Designing a minibinder for a DUF302 protein

The target is a DUF302 domain-containing protein from Lactobacillaceae.

Target sequence: MEHVIVNSNIDTVEKKVVDFIHGKGFKVFDNIDQKAEASNVGLEIPETRLIIFGNPKVGTLLMQENDDITFELPIKVLLIAKDEQTELIYRNPYDFPGNDQLKDRGKKIIEKMHHMYQEMIEAAK

Starting binder sequence: NAKEKLIENGLDQFIDDVESLADDEGGKLFEGENEDGDTLVLFVYLDGESEDYVYYDVFYWKKDNLDDVQSFDMYKEKQ

The two are predicted to dock like this:
Amino acid sequence: MEHVIVNSNIDTVEKKVVDFIHGKGFKVFDNIDQKAEASNVGLEIPETRLIIFGNPKVGTLLMQENDDITFELPIKVLLIAKDEQTELIYRNPYDFPGNDQLKDRGKKIIEKMHHMYQEMIEAAK
Amino acid sequence: NAKEKLIENGLDQFIDDVESLADDEGGKLFEGENEDGDTLVLFVYLDGESEDYVYYDVFYWKKDNLDDVQSFDMYKEKQ
């Protein structure tokens, strides 16, 4: 898992991340408010938001090549409030189970996903 | 330069498809035959934008050969 700290509050980082995703022509499929879910059962965590996103055409190309990689999709990023900062957590696409079964097409998509996450981190700063 | 890049790579059949993309459209797949009768697949990945241009990474391959994928960058004017 990759971990990155950015010097902005979680609401600012979330907006930048969502704007970045839309700028890539991708969709946000879901944004799960884990703090709200914890509060509903009487427990507390920091502000924690799981953003689930992607493009079905990109994802389907990977799914055609390997079943284990299908479990990792759609891709996601986790935002956790750390005082006045935000932690971003994601699985490095090079670490997806089943990558060694990919053909050149799938390997190139994994490389692009990795670069996309690097650009997302820069956009969030 | 998108039209020029497509021609340079033998992808003339995709010019209209790429020119028809909206500025915010990416992750699109197109299929088409080249002059040799090969069925090619073109994957157009939205890479970014500037004030005047939209930038793409492009991958293409023969439909039956996922182990020989070609790639290049291109851009077109915003519409």
């Amino acid at each position: 898992m990759e971990h990155v700290i950015v010097n902005s509050n979680i609401d600012t980082v979330e907006k930048k991340v969502v704007d970045f995703i839309h700028g890539k022509g991708f969709k946000v499929f879901d944004n799960i408010d884990q703090k709200a879910e914890a509060s509903n059962v009487g427990l507390e965590i920091p502000e924690t938001r799981l953003i689930i996103f992607g493009n079905p055409k990109v994802g389907t190309l990977l799914m055609q090549e390997n079943d284990d990689i299908t479990f990792e999709l759609p891709i996601k990023v986790l935002l956790i409030a750390k005082d006045e900062q935000t932690e971003l957590i994601y699985r490095n696409p090079y670490d997806f189970p089943g990558n060694d079964q990919l053909k050149d097409r799938g390997k190139k998509i994994i490389e692009k996903m990795h670069h996309m996450y690097q650009e997302m981190i820069e956009a969030a700063k | 330069n998108a039209k020029e890049k497509l021609i340079e790579n033998g992808l003339d059949q995709f010019i209209d498809d790429v020119e028809s993309l909206a500025d915010d459209e990416g992750g699109k797949l197109f299929e088409g035959e080249n002059e040799d009768g090969d069925t090619l697949v073109l994957f157009v990945y939205l890479d970014g934008e500037s004030e005047d241009y939209v930038y793409y990474d492009v991958f293409y391959w023969k439909k039956d050969n996922l182990d020989d994928v070609q790639s290049f960058d291109m851009y077109k004017e915003k519409q």

Nothing here is measured experimentally; both structures and binding effects are computational predictions.

Q: I need a binder at least as good as the starting design. Does a candidate with Y45F and F59M clear that bar?

A: Yes, it is predicted to surpass it and becomes the working design. Shedding a hydroxyl, strand residue 45 trades target F26 for V58 and keeps K112. On the next strand, M59 adds target R105 and I109 to K108 and K112. Flexible methionine may fit this helix better, though either substitution could be responsible.

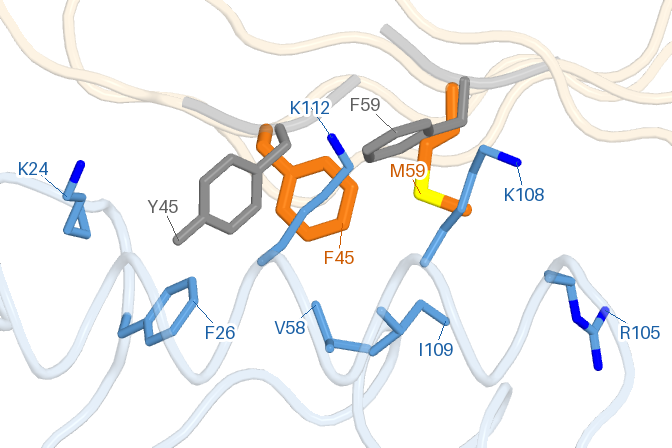
Y45F and F59M near target F26, V58, I109 and K112, with old side chains gray, new ones orange and target residues blue. The close-ups each come from a single predicted structure, whose polar contacts are dashed; the text counts only contacts that most of the models share.

Q: Does the L29V and W61R candidate bind more tightly than the working design?

A: No, far less tightly in the prediction, with no reliable pose. Previously, strand residues L29 and W61 grazed target K57 and L61 and rested against target R105, respectively. Arginine could repel R105, but its effect is not isolated.

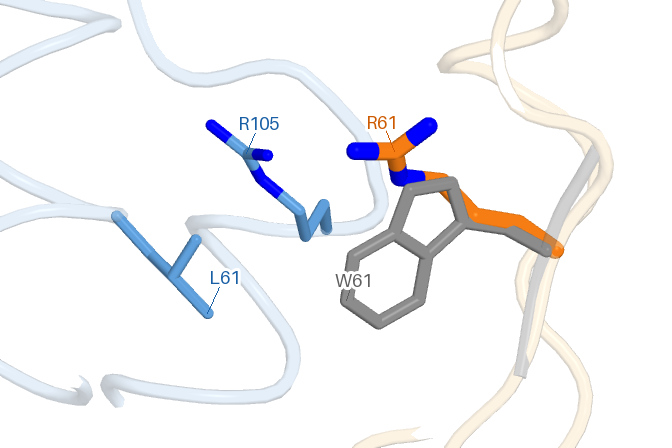
W61R overlaid on the earlier pose, beside target L61 and R105.

Q: Would M59W and L66N make a stronger or weaker binder?

A: Weaker, as modelled. W59 loses target R105, and loop residue 66 loses its backbone hydrogen bond to target D104. Binder D47 also gives up its hydrogen bond and salt bridge to target K24, and binder V69 its hydrogen bond to target K108. Bulky tryptophan may be shifting the fit.

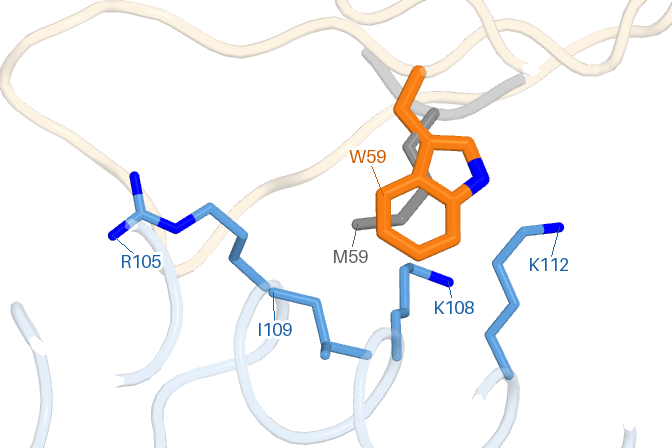
M59W beside target R105, K108, I109 and K112.

Q: Does the L66Y and V69Y candidate outperform the working design?

A: No, it is predicted to underperform badly and cannot be placed with confidence. The original loop residues nestle against target R105 and form backbone hydrogen bonds with target D104. Two aromatic rings may be too large for that close approach.

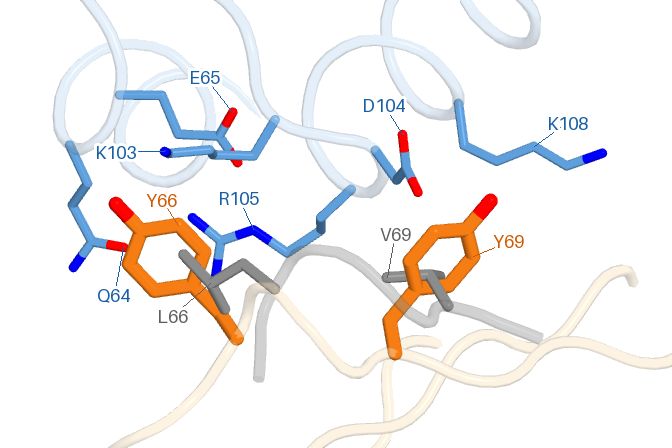
L66Y and V69Y near target K103, D104, R105 and K108.

Q: Would F45M with D47T be preferred for engaging the target?

A: No; neither design is expected to bind better, so the working design stays. M45 keeps target K112 but loses V58. Along the same strand, T47 retains the backbone hydrogen bond to target K24, while losing both the salt bridge there and a likely repulsion from target E119. These charge effects may cancel.

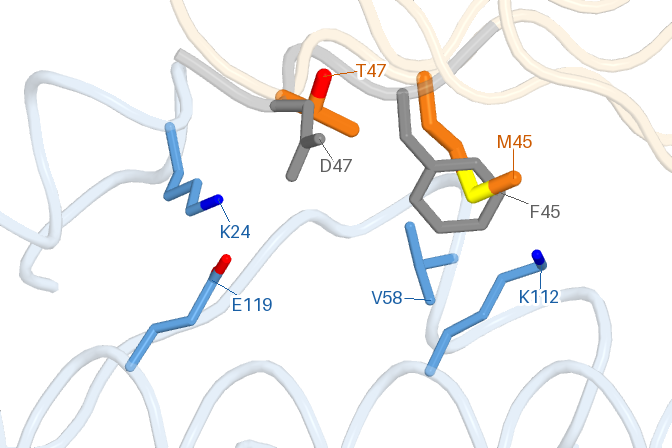
F45M and D47T with target K24, V58, K112 and E119.

Q: Is a candidate with L46G and L66Q at least as good as the working design?

A: No, its predicted binding falls short. Glycine removes the strand side chain that lay against target K24, and neighboring D47 loses its backbone hydrogen bond there. Q66 holds target R105 but lets go of K103 and D104. A regained hydrogen bond between binder G26 and target N55 apparently does not compensate.

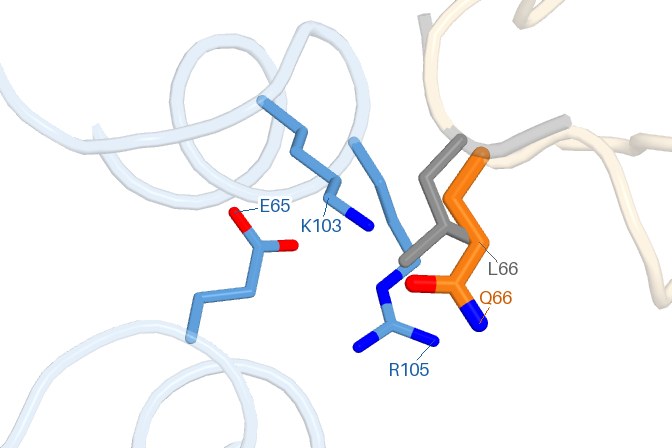
L66Q near target E65, K103 and R105.

Q: Do D24L and L46F tighten binding?

A: No, computed binding is about as tight, and neither is kept. Binder loop residue 24 loses its faint contact with target G25, while F46 covers target K24 and G25. Elsewhere, binder K28 leaves the like-charged target K57, but D47 loses its hydrogen bond to target K24 and M59 its contact with target K108. Gains and losses may balance.

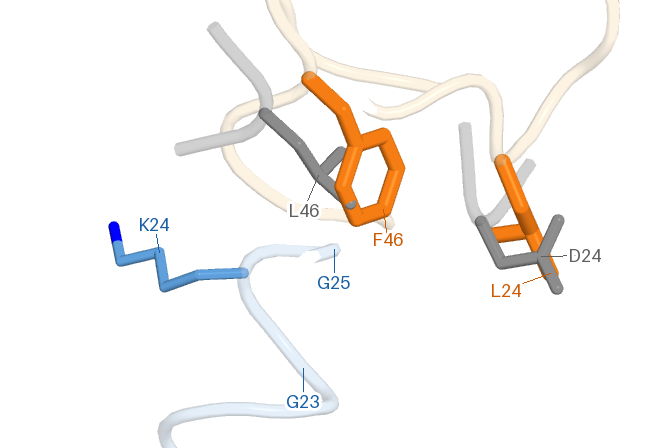
D24L and L46F beside target G23, K24 and G25.

Q: With F43Y and D67A, would you call the binder stronger or weaker?

A: Much weaker by prediction, with no dependable pose. Strand residue F43 sat against target K57, V58 and L61, a largely nonpolar patch where burying a hydroxyl could be costly. Alanine also removes the loop carboxylate that hydrogen-bonded to the backbone of target D104. Either could matter.

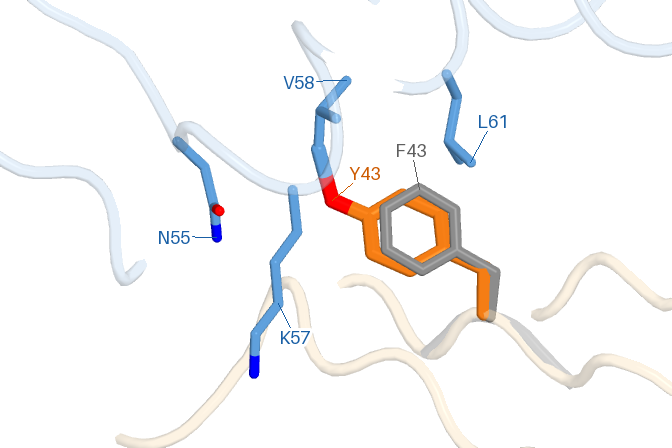
F43Y beside target N55, K57, V58 and L61.

Q: Does F45Y with L66Q outperform the working design?

A: No, it is modelled to underperform. The restored tyrosine touches target F26 and V58 but loses K112, and binder F43 loses target K57. Q66 again retains only target R105. Both glutamine candidates fare worse, suggesting that leucine suits this spot better, although neither tests it alone.

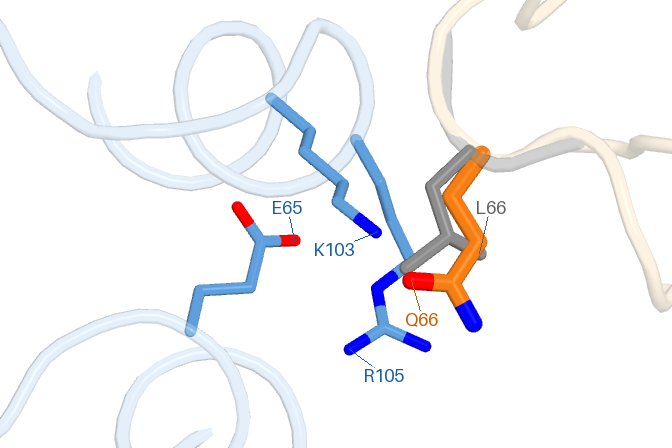
L66Q with target E65, K103 and R105.

Q: Would a candidate with F43Y and V69R be preferred?

A: No, the working design is predicted to bind far better, and the candidate's placement is uncertain. Tyrosine again brings a hydroxyl to the nonpolar patch. V69 was tucked against target D104, R105 and K108, where a long, positive arginine could meet crowding and repulsion.

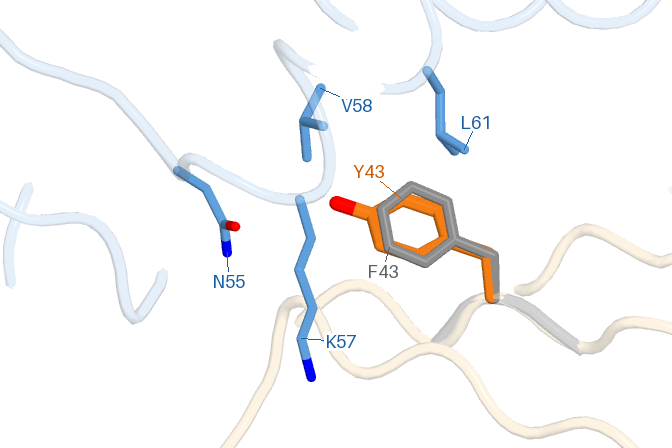
F43Y overlaid on the earlier pose, near target K57, V58 and L61.

Q: Does F43L with S71E at least match the working design?

A: Yes, it far surpasses it in predicted binding and becomes the working design. The smaller L43 only brushes target V58 and L61. On the fourth strand, S71 scarcely reached target K112, whereas E71 forms a salt bridge with it and lies against target K108. That pairing plausibly helps despite the nearby negative target E111, but the two substitutions cannot be credited separately.

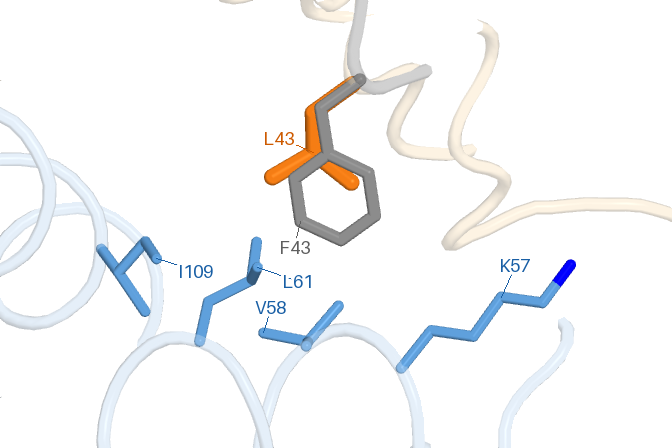
F43L among target K57, V58, L61 and I109.

Q: Does the G26Y and V69D candidate bind more tightly?

A: No, it is expected to bind far less tightly, and no convincing pose emerges. Binder G26 made a backbone hydrogen bond to target N55, and tyrosine may distort that loop. Aspartate at 69 replaces a nonpolar contact with a charge that could repel target D104.

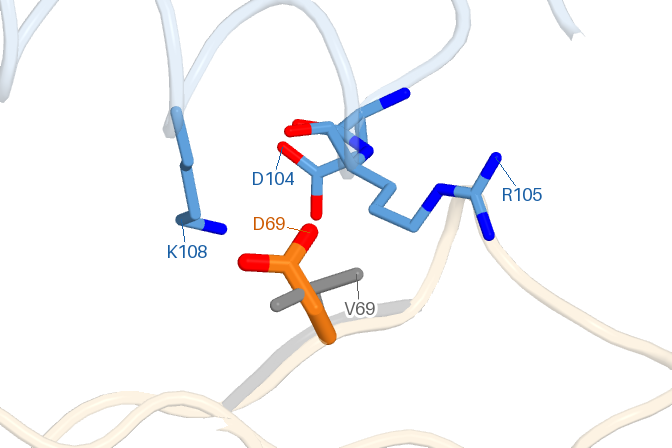
V69D overlaid on the earlier pose, beside target D104, R105 and K108.

Q: Would L43V and M59L give a stronger or weaker binder?

A: Weaker, the prediction says. V43 skims only target V58. L59 keeps target K108 and K112 but loses R105 and I109, and binder E71 slips off target K108. Both replacements are shorter, so lost reach is a plausible cause.

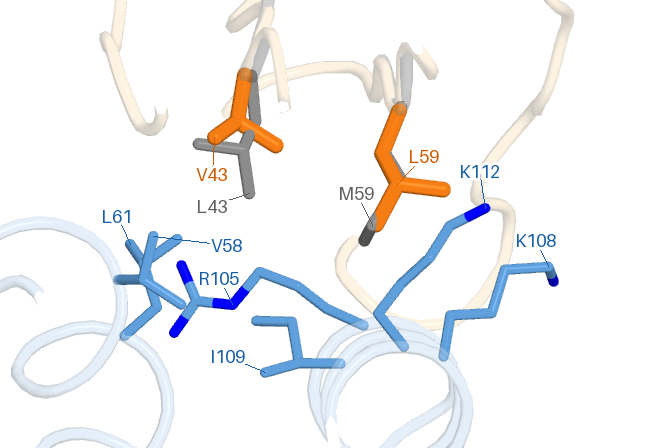
L43V and M59L near target V58, L61, R105, K108, I109 and K112.

Q: Does the N9Y and K28E candidate outperform the working design?

A: Yes, it is predicted to outperform it, and both substitutions carry forward. On the first strand, K28 placed a positive charge near target K57; E28 forms a salt bridge instead. Binder G27, L43 and W61 also gain contacts with target N55, I109 and L61, respectively. Helix residue 9 has no lasting target contact before or after, so the charge reversal is the likelier cause, though unproven.

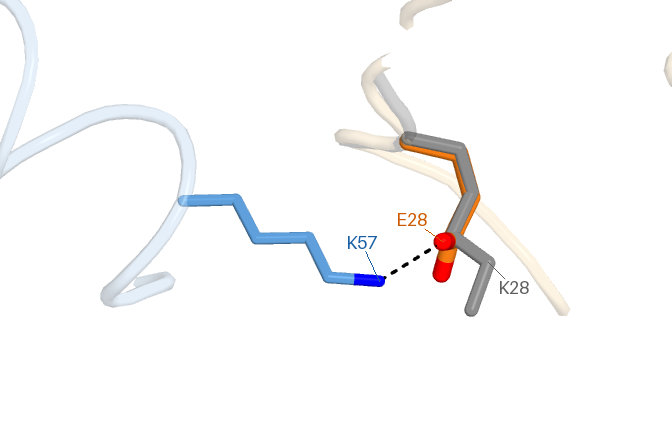
K28E beside target K57.

Q: Would D68E with D73T be preferred for engaging the target?

A: No; computed binding is similar, and the working design stands. Loop residue 68 only grazes target D104 as either acid, and strand residue 73 makes no consistent target contact in either form. Both seem peripheral.

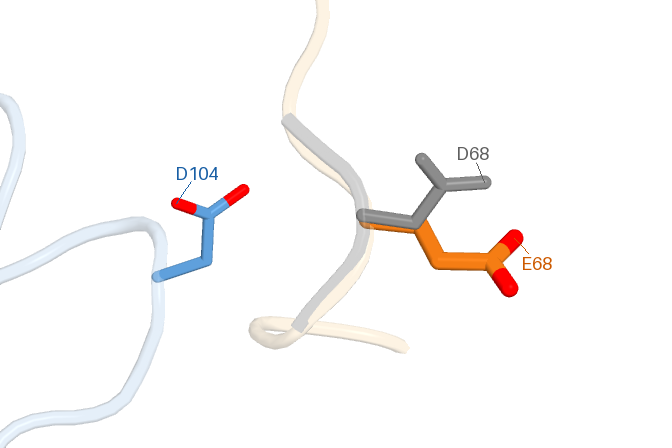
D68E beside target D104.

Q: I need a binder at least as good as the working design. Does E28Q with L66N clear that bar?

A: Yes, it roughly matches it in prediction, though it is not adopted. Q28 replaces the salt bridge to target K57 with a hydrogen bond. N66 keeps target K103 and R105 but loses the backbone bond to D104, and binder D67 loses its salt bridge to target K103. The contacts do not explain why these losses are tolerated.

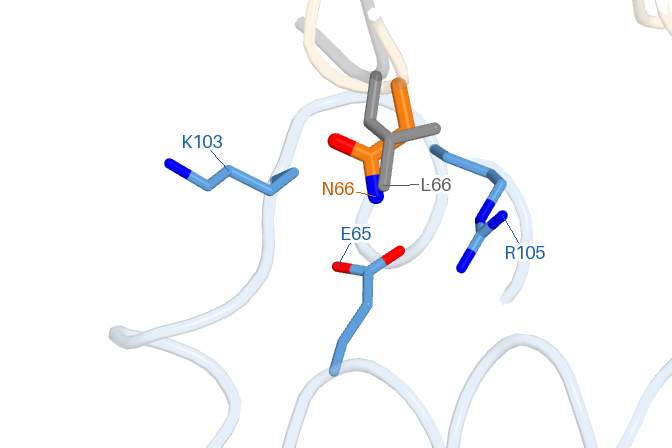
L66N near target E65, K103 and R105.

The best design overall carries N9Y, K28E, F43L, Y45F, F59M and S71E. It is predicted to bind far better than the start, with a confidently modelled interface.

Final binder sequence: NAKEKLIEYGLDQFIDDVESLADDEGGELFEGENEDGDTLVLLVFLDGESEDYVYYDVMYWKKDNLDDVQEFDMYKEKQ

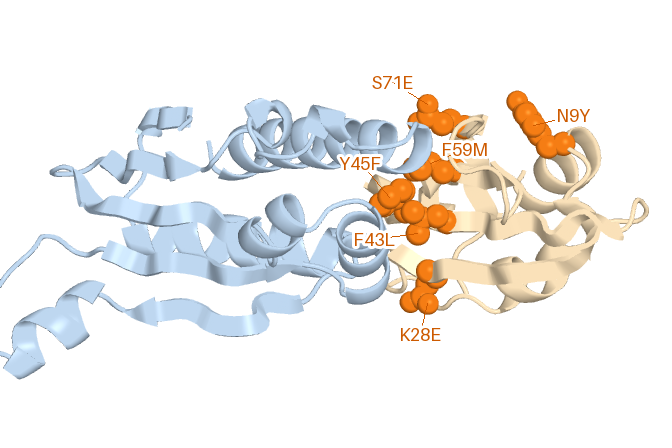
The final complex, with the target pale blue, the binder pale orange and side chains that differ from the start as orange spheres.

The predictions favor a nonpolar binder face bordered by partners for the target's lysines. Binder L29, L43, F45, M59 and W61 cover target V58, L61 and I109 and the long side chains of R105, K108 and K112. Flexible methionine appears best suited to position 59, while 45 accepts phenylalanine or methionine. Around them, binder E28 pairs with target K57, D67 with target K103, and D57 and E71 with target K112; neutral glutamine also serves at 28.

In the binder's loops, the predictions favor keeping G26, compact nonpolar V69 and L66, all of which make backbone hydrogen bonds, although asparagine at 66 is tolerated in one pairing. They disfavor candidates with tyrosine or valine at 43, glycine at 46, tryptophan or leucine at 59, arginine at 61, glutamine or tyrosine at 66, and bulky or charged residues at 69. Because the substitutions come in pairs, each single-position preference remains an inference.